# Designing a minibinder for a bacterial DUF4242 domain-containing protein

The target is a bacterial DUF4242 domain-containing protein, or possibly one domain of it: MPKYLIEREIPGAGKLTAEELRGISQQSCSVLNRLGPGIQWIQSYVTGDKVYCVYIAPNEALIRQHAEEGGFPANRISEVTAVIDPATAG

The starting design is a 94-residue minibinder: SLLEELAEIVRQMSEEEAYRFLRAARDILREAVAPFSGDEELRRLFRRLRRNVRRTRRALRRGEGSLFAGNAFLAVLNISQIVRALREARRRSQ

The two are predicted to dock like this:
């Protein structure tokens, strides 16, 4: 099943409070529960003005549907074709 | 940015005040986007704002503080996106 990286432009994202992040996460999970087990949120990285989210899903359309129903931006969606780390060098 | 400034203002309000502010902003923006009914991006953004304000009201009624905070922030994000898109749409129509 494909892995996707989603970039979400949210100016000031790095100043989101823990309570705001909890609520945004709860909203995301609520949408995922309605969409079914085929789409899986793996992890998100919150930076100063962007959030980077890693999902496993059958296609990009389902990721866009999750964003639409959740009220989140999905400025760029990229299929992950490889994951590399220091072990790749050896 | 407008998003950062509005988010900080809303964080300092009580939940009741924040909800009333967001509802008023939605009502003002409904009128502001009406002349641009053919603009798909504005229609989509306004639909998201309506949804997030409704979710904010529901969280307020249920005493769900984290859901309130999260959905209020998403509504502020929608407001900032609509303001930017309206400026662009008005500039293009001049």
């Amino acid at each position: 099943m494909p892995k996707y990286l989603i970039e979400r432009e949210i100016p000031g994202a790095g100043k989101l409070t823990a309570e705001e992040l909890r609520g945004i996460s709860q909203q995301s999970c609520s949408v995922l529960n309605r969409l079914g087990p085929g789409i899986q949120w793996i992890q998100s990285y919150v930076t100063g003005d962007k959030v980077y989210c890693v999902y496993i899903a059958p296609n990009e359309a389902l990721i866009r549907q999750h964003a639409e129903e959740g009220g989140f931006p999905a400025n760029r969606i990229s299929e992950v074709t490889a994951v590399i780390d220091p072990a790749t060098a050896g | 940015s407008l998003l950062e400034e509005l988010a900080e203002i809303v964080r300092q309000m009580s939940e009741e005040e924040a909800y009333r502010f967001l509802r008023a902003a939605r009502d003002i923006l409904r009128e502001a986007v009406a002349p641009f009914s053919g603009d798909e991006e504005l229609r989509r953004l306004f639909r998201r704002l309506r949804r997030n304000v409704r979710r904010t009201r529901r969280a307020l009624r249920r005493g769900e503080g984290s859901l309130f905070a999260g959905n209020a922030f998403l509504a502020v994000l929608n407001i900032s996106q609509i303001v930017r898109a309206l400026r662009e749409a008005r500039r293009r129509s001049q």

All structures and binding outcomes here are computer predictions, not laboratory measurements.

## Arginines facing the target's glutamates

What happens when the first candidate changes the binder's Arg11 to Met, in helix 1? Predicted binding is far weaker. Arg11 lies against target Glu20 and forms a salt bridge with it, whereas the Met11 binder cannot be placed reliably. Methionine is long but uncharged, so the missing positive charge is a likely cause.

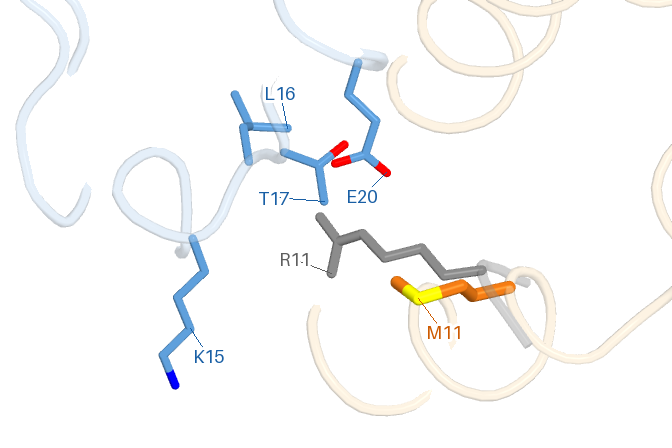
Arg11 to Met near target Lys15, Leu16, Thr17 and Glu20, with the old side chain in gray, the new one in orange and target residues in blue. Each close-up shows one of several predicted models, with close polar atoms joined by dashes; the text follows the consensus of the predictions, so the two can differ.

How does helix 3 respond to Arg48 to Lys together with Arg55 to Lys? This candidate scores far below the starting design. Arg48 pairs with target Glu68, while Arg55 rests on target Gln27 and hydrogen-bonds to the backbone of target Glu69. With the lysines, the binder docks differently: Lys48 meets target Pro11, and Lys55 finds no lasting partner. Charge is preserved, so side-chain shape or hydrogen bonding may matter at one or both positions.

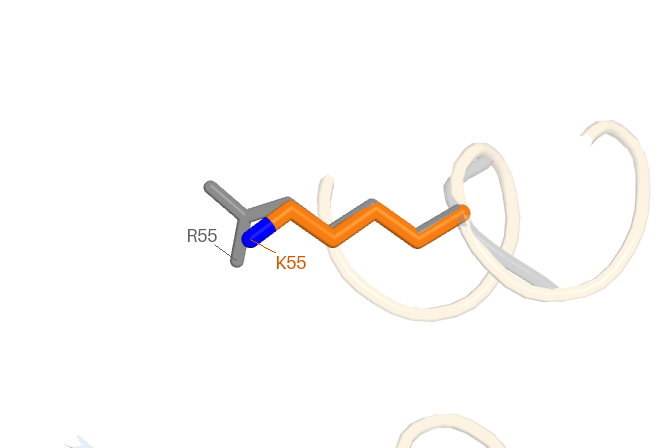
Arg55 to Lys, with the old binder superimposed on the new pose.

What about Arg44 to Asn in helix 3, combined with Leu67 to Ile in helix 4? The result is a poorer predicted binder. Arg44 makes a salt bridge with target Glu68, which the short, neutral Asn44 hardly reaches. Ile67 sits against target Gln26 as leucine does, so the lost bridge is the likelier explanation, though neither substitution is tested alone.

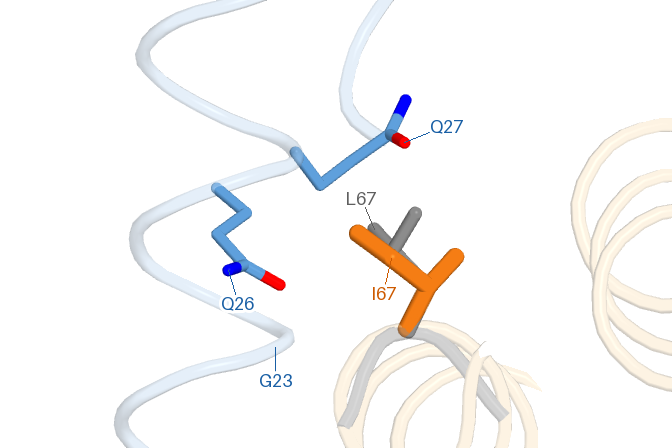
Leu67 to Ile beside target Gly23, Gln26 and Gln27.

And if the only substitution is Arg48 to Ile, in helix 3? Predicted binding is stronger, and this candidate becomes the working design, on which further substitutions are made. Ile48 gives up the salt bridge to target Glu68 but stays against target Gly71. A compact nonpolar group may suit the surface over a glycine, especially as the binder's Arg47 already offers target Glu68 a positive partner.

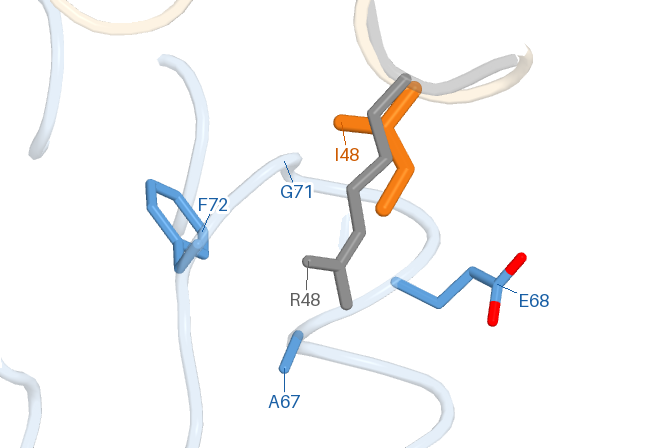
Arg48 to Ile near target Ala67, Glu68, Gly71 and Phe72.

## Helix 4 along the target's nonpolar patch

What comes of changing Leu74 to Lys and Gln81 to Tyr, both in helix 4? The candidate scores about level with the working design, and neither substitution is kept. Lys74 retains leucine's contacts with target Ile24 and Phe72 and adds a hydrogen bond to the backbone of target Gly70. Tyr81 settles on target Pro73, which glutamine only grazes, and hydrogen-bonds to the backbone of target Glu9. Perhaps the cost of partly burying a charge offsets these additions.

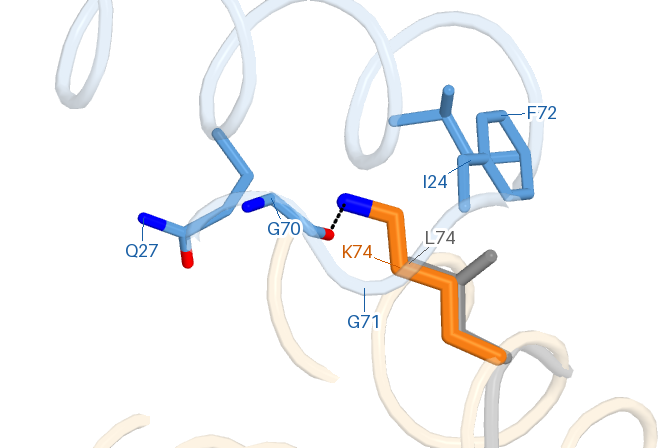
Leu74 to Lys among target Ile24, Gln27, Gly70, Gly71 and Phe72.

Does Leu77 to Val, in the same helix, make a difference? Predicted binding is essentially unchanged, so Leu77 stays. Both side chains lie against target Pro73, suggesting that a smaller nonpolar residue can make this contact adequately.

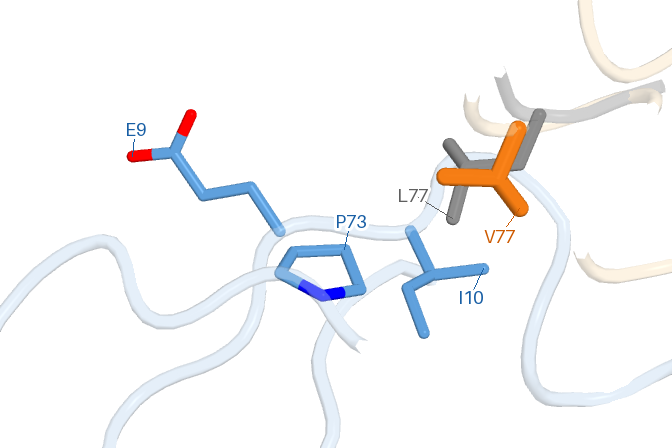
Leu77 to Val near target Glu9, Ile10 and Pro73.

## Around target Glu20 and Gln27

How does the binder fare with Arg11 to Tyr in helix 1 and Arg55 to Asn in helix 3? It underperforms in silico by a wide margin. Tyr11 still meets target Glu20, but a hydrogen bond replaces the salt bridge. Asn55 loses the bond to the backbone of target Glu69 and scarcely reaches target Gln27. Elsewhere, the binder's Glu4 parts from target Pro11, and its Leu74 from target Ile24. The loss of either arginine could be responsible.

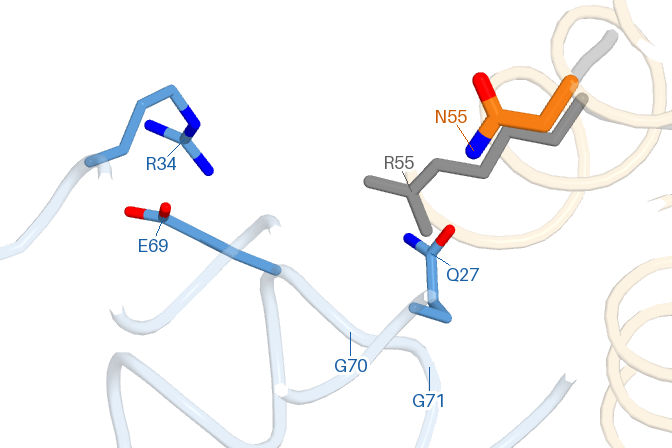
Arg55 to Asn near target Gln27, Arg34 and Glu69.

What if the binder's Gly70 to Glu is tried, in helix 4? Predicted binding is much weaker. This glycine sits in light contact with target Glu20, Gly23 and Ile24. With glutamate, the binder adopts another pose, in which Glu70 lies on target Pro73. The original arrangement probably has little room for a side chain here, and target Glu20 may also repel the new charge.

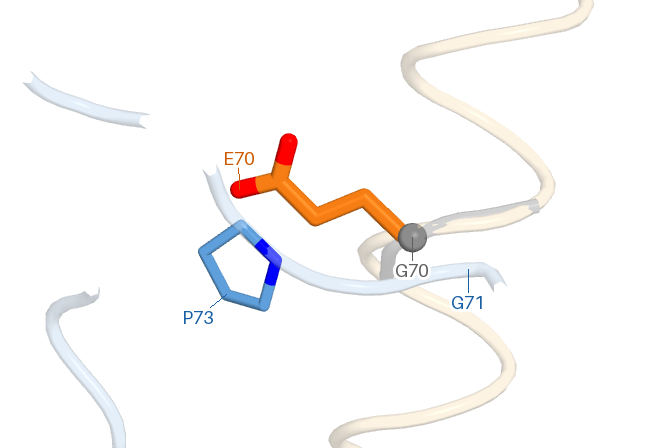
Gly70 to Glu near target Gly71 and Pro73, with the old binder superimposed on the new pose.

How about Gly70 to Val, paired with Phe73 to Leu one turn along the binder's helix 4? This is a far poorer predicted binder than the working design. Val70 presses against target Glu20 and Ile24. Phe73 rests on target Ile10 and Leu16, but Leu73 only brushes target Ile10 and Pro11, and the binder's Glu4 leaves target Pro11 and Gly12. Valine may prop the helix away, leucine may underfill the ring's space, or both.

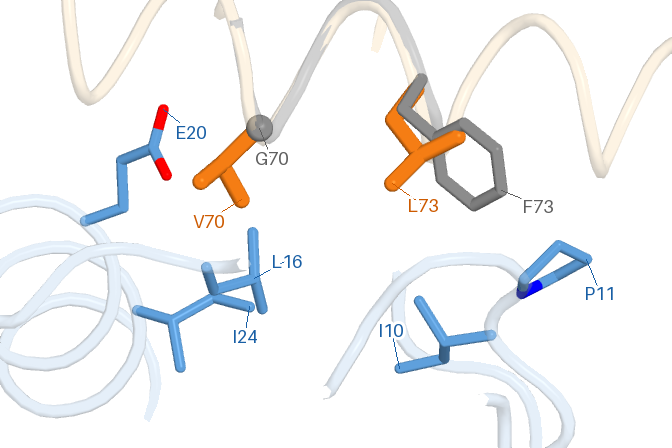
Gly70 to Val and Phe73 to Leu near target Ile10, Pro11, Leu16, Glu20 and Ile24, with the old binder overlaid on the new pose.

What happens when Arg11 to Met and Arg55 to Lys come together, now with Ile48 present? The candidate scores far below the working design. Lys55 preserves arginine's contact with target Gln27 and its hydrogen bond to the backbone of target Glu69. Met11, however, loses the salt bridge and nearly all contact with target Glu20. Since Arg11 to Met is also damaging alone, it may be enough to explain this result.

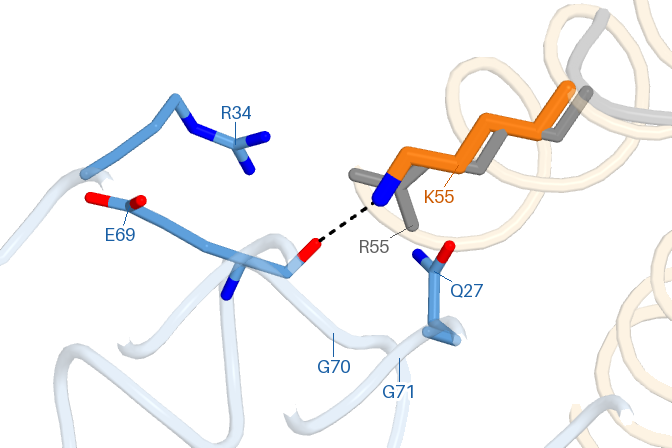
Arg55 to Lys near target Gln27, Arg34 and Glu69.

## The edges of the interface

What is the effect of Leu3 to Ala in helix 1 with Asn71 to Thr in helix 4? This candidate outperforms the working design in silico and replaces it, so Ala3 and Thr71 join Ile48. Leu3 touches target Ile10 and Pro11, while Ala3 keeps only Pro11. Thr71, like asparagine, just skims target Gln27.

Elsewhere, the binder's Leu77 gains contact with target Ile10, its Leu67 shifts its packing from target Gln26 to Gln27, and its Arg44 regains a salt bridge with target Glu68. The smaller side chains may let the binder settle differently, but their own contacts do not explain the gain, and neither can be credited alone.

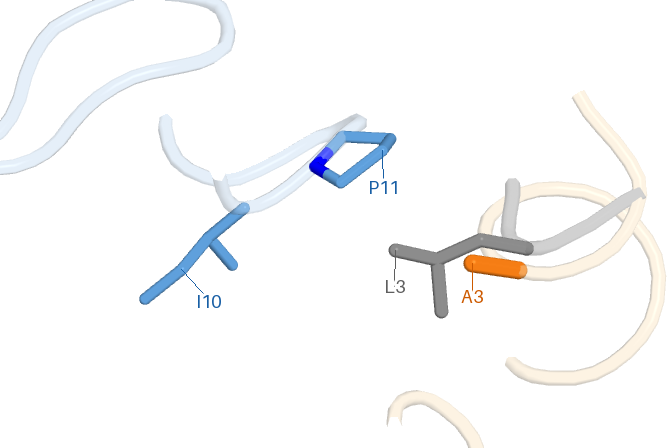
Leu3 to Ala beside target Ile10 and Pro11.

What does added positive charge do, through Glu40 to Arg in helix 3 and Gly65 to Lys in helix 4? Predicted binding stays about the same, and the pair is not kept. Binder position 40 has no persistent target partner with either residue, and position 65 remains only marginally in touch with target Glu19. Extra charge seems to add little without a close partner.

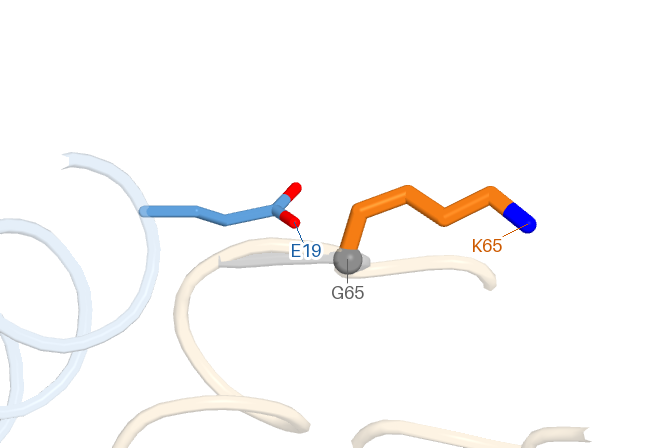
Gly65 to Lys near target Glu19.

Does Gln81 to His, in helix 4, shift the prediction? The candidate scores on a par with the working design, which keeps Gln81. Both side chains merely graze target Pro73. The binder's Ala3 also loses touch with target Pro11, with no evident net cost.

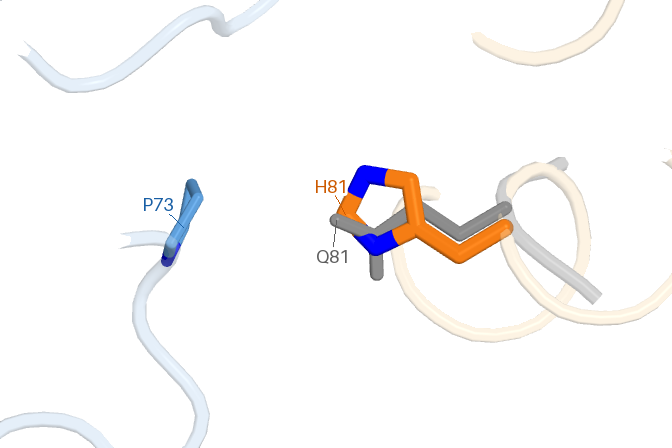
Gln81 to His beside target Pro73.

## Helices 3 and 4 along target Glu68 to Pro73

How do Leu67 to Asn and Leu74 to Val, both in helix 4, play out? Predicted binding is weaker. Leu67 lies on target Gln27 and hydrogen-bonds through its backbone to target Gln26, whereas Asn67 makes only glancing contact with target Gly23 and Gln26. Val74 keeps target Phe72 but trades target Ile24 for Gly71, and the binder's Arg44 loses its salt bridge. New hydrogen bonds to target Gln27 and Gly71 apparently do not make up for these losses.

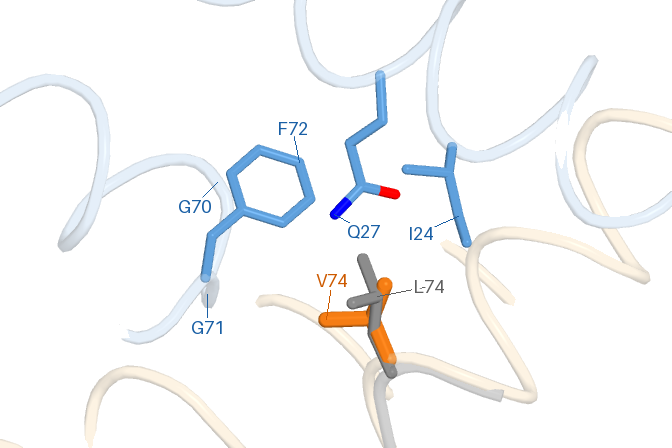
Leu74 to Val among target Ile24, Gln27, Gly70, Gly71 and Phe72.

What follows from Arg44 to Phe in helix 3 alongside Gln81 to Ile in helix 4? The candidate underperforms severely in silico. No dependable bound arrangement emerges, so the new contacts are unknown. Phenylalanine cannot reproduce the salt bridge from Arg44 to target Glu68, while Gln81 has little contact to lose and tolerates histidine. Position 44 is therefore the stronger suspect, though its effect is not isolated.

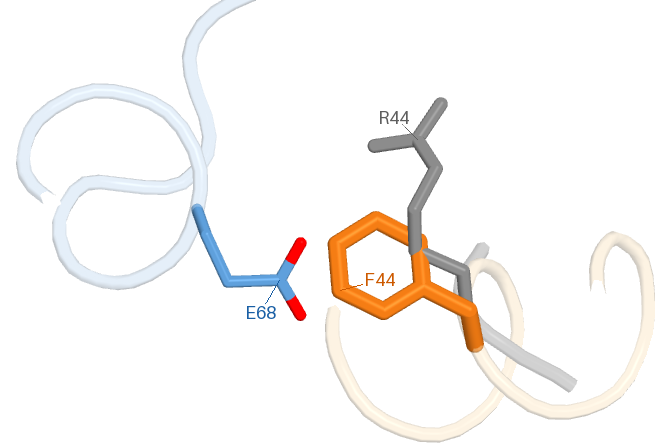
Arg44 to Phe near target Glu68, with the candidate superimposed on the earlier design's pose.

Where do Thr56 to Val in helix 3 and Asn78 to His in helix 4 leave the design? It is a comparable predicted binder, and neither substitution is adopted. Binder position 56 makes no consistent target contact either way. His78 lies against target Gly71, which asparagine hardly reaches, but the binder's Leu74 comes away from target Ile24, so the changes may cancel.

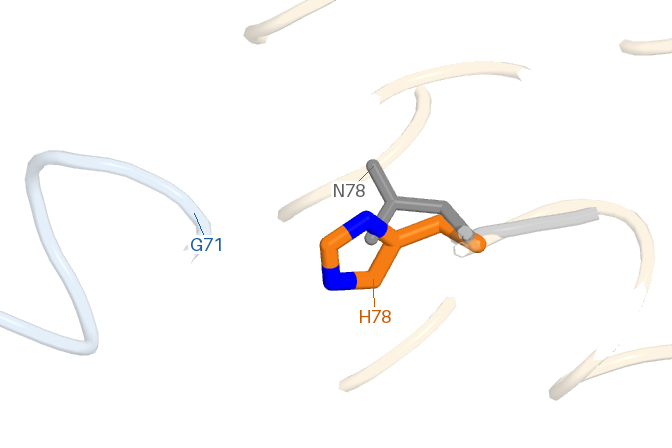
Asn78 to His beside target Gly71.

## The whole interface

The best design carries Leu3 to Ala, Arg48 to Ile and Asn71 to Thr. It scores above the starting design, and its interface is modelled with confidence.

Its sequence is: SLAEELAEIVRQMSEEEAYRFLRAARDILREAVAPFSGDEELRRLFRILRRNVRRTRRALRRGEGSLFAGTAFLAVLNISQIVRALREARRRSQ

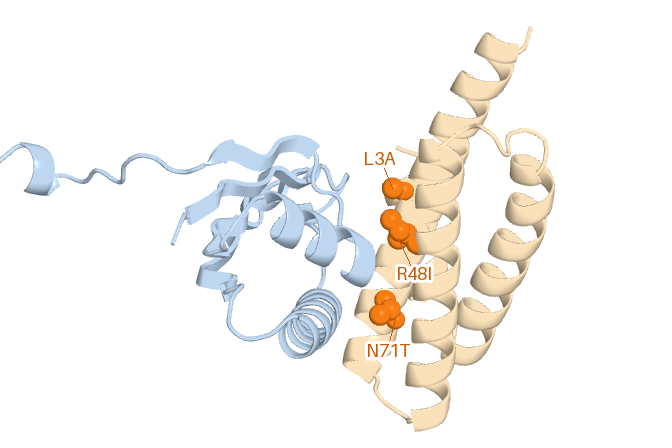
The whole final complex, with the target in pale blue, the binder in pale orange and the side chains that differ from the start as orange spheres.

The predictions favor a binder that meets the target's glutamates with arginines: Arg11 at target Glu20, and Arg44 and Arg47 at target Glu68. The evidence is clearest for Arg11. The binder's Arg51 and Arg55 add hydrogen bonds to the backbone of target Glu68 and Glu69, while position 48, over target Gly71, does better with nonpolar isoleucine than with arginine.

Along helix 4, the favored design is nonpolar where it packs, with Leu67 on target Gln27, Phe73 on target Ile10 and Leu16, Leu74 on target Ile24 and Phe72, and leucine or valine at position 77 on target Pro73. Ala3 and Thr71 are supported only as a pair.

The predictions argue against neutral residues at binder position 11 and against replacing the binder's Gly70 with something bulkier. Less directly, they discourage removing Arg44 or shrinking Phe73, Leu67 and Leu74. Extra charge at the edges brings no predicted gain, and added hydrogen bonds do not guarantee one.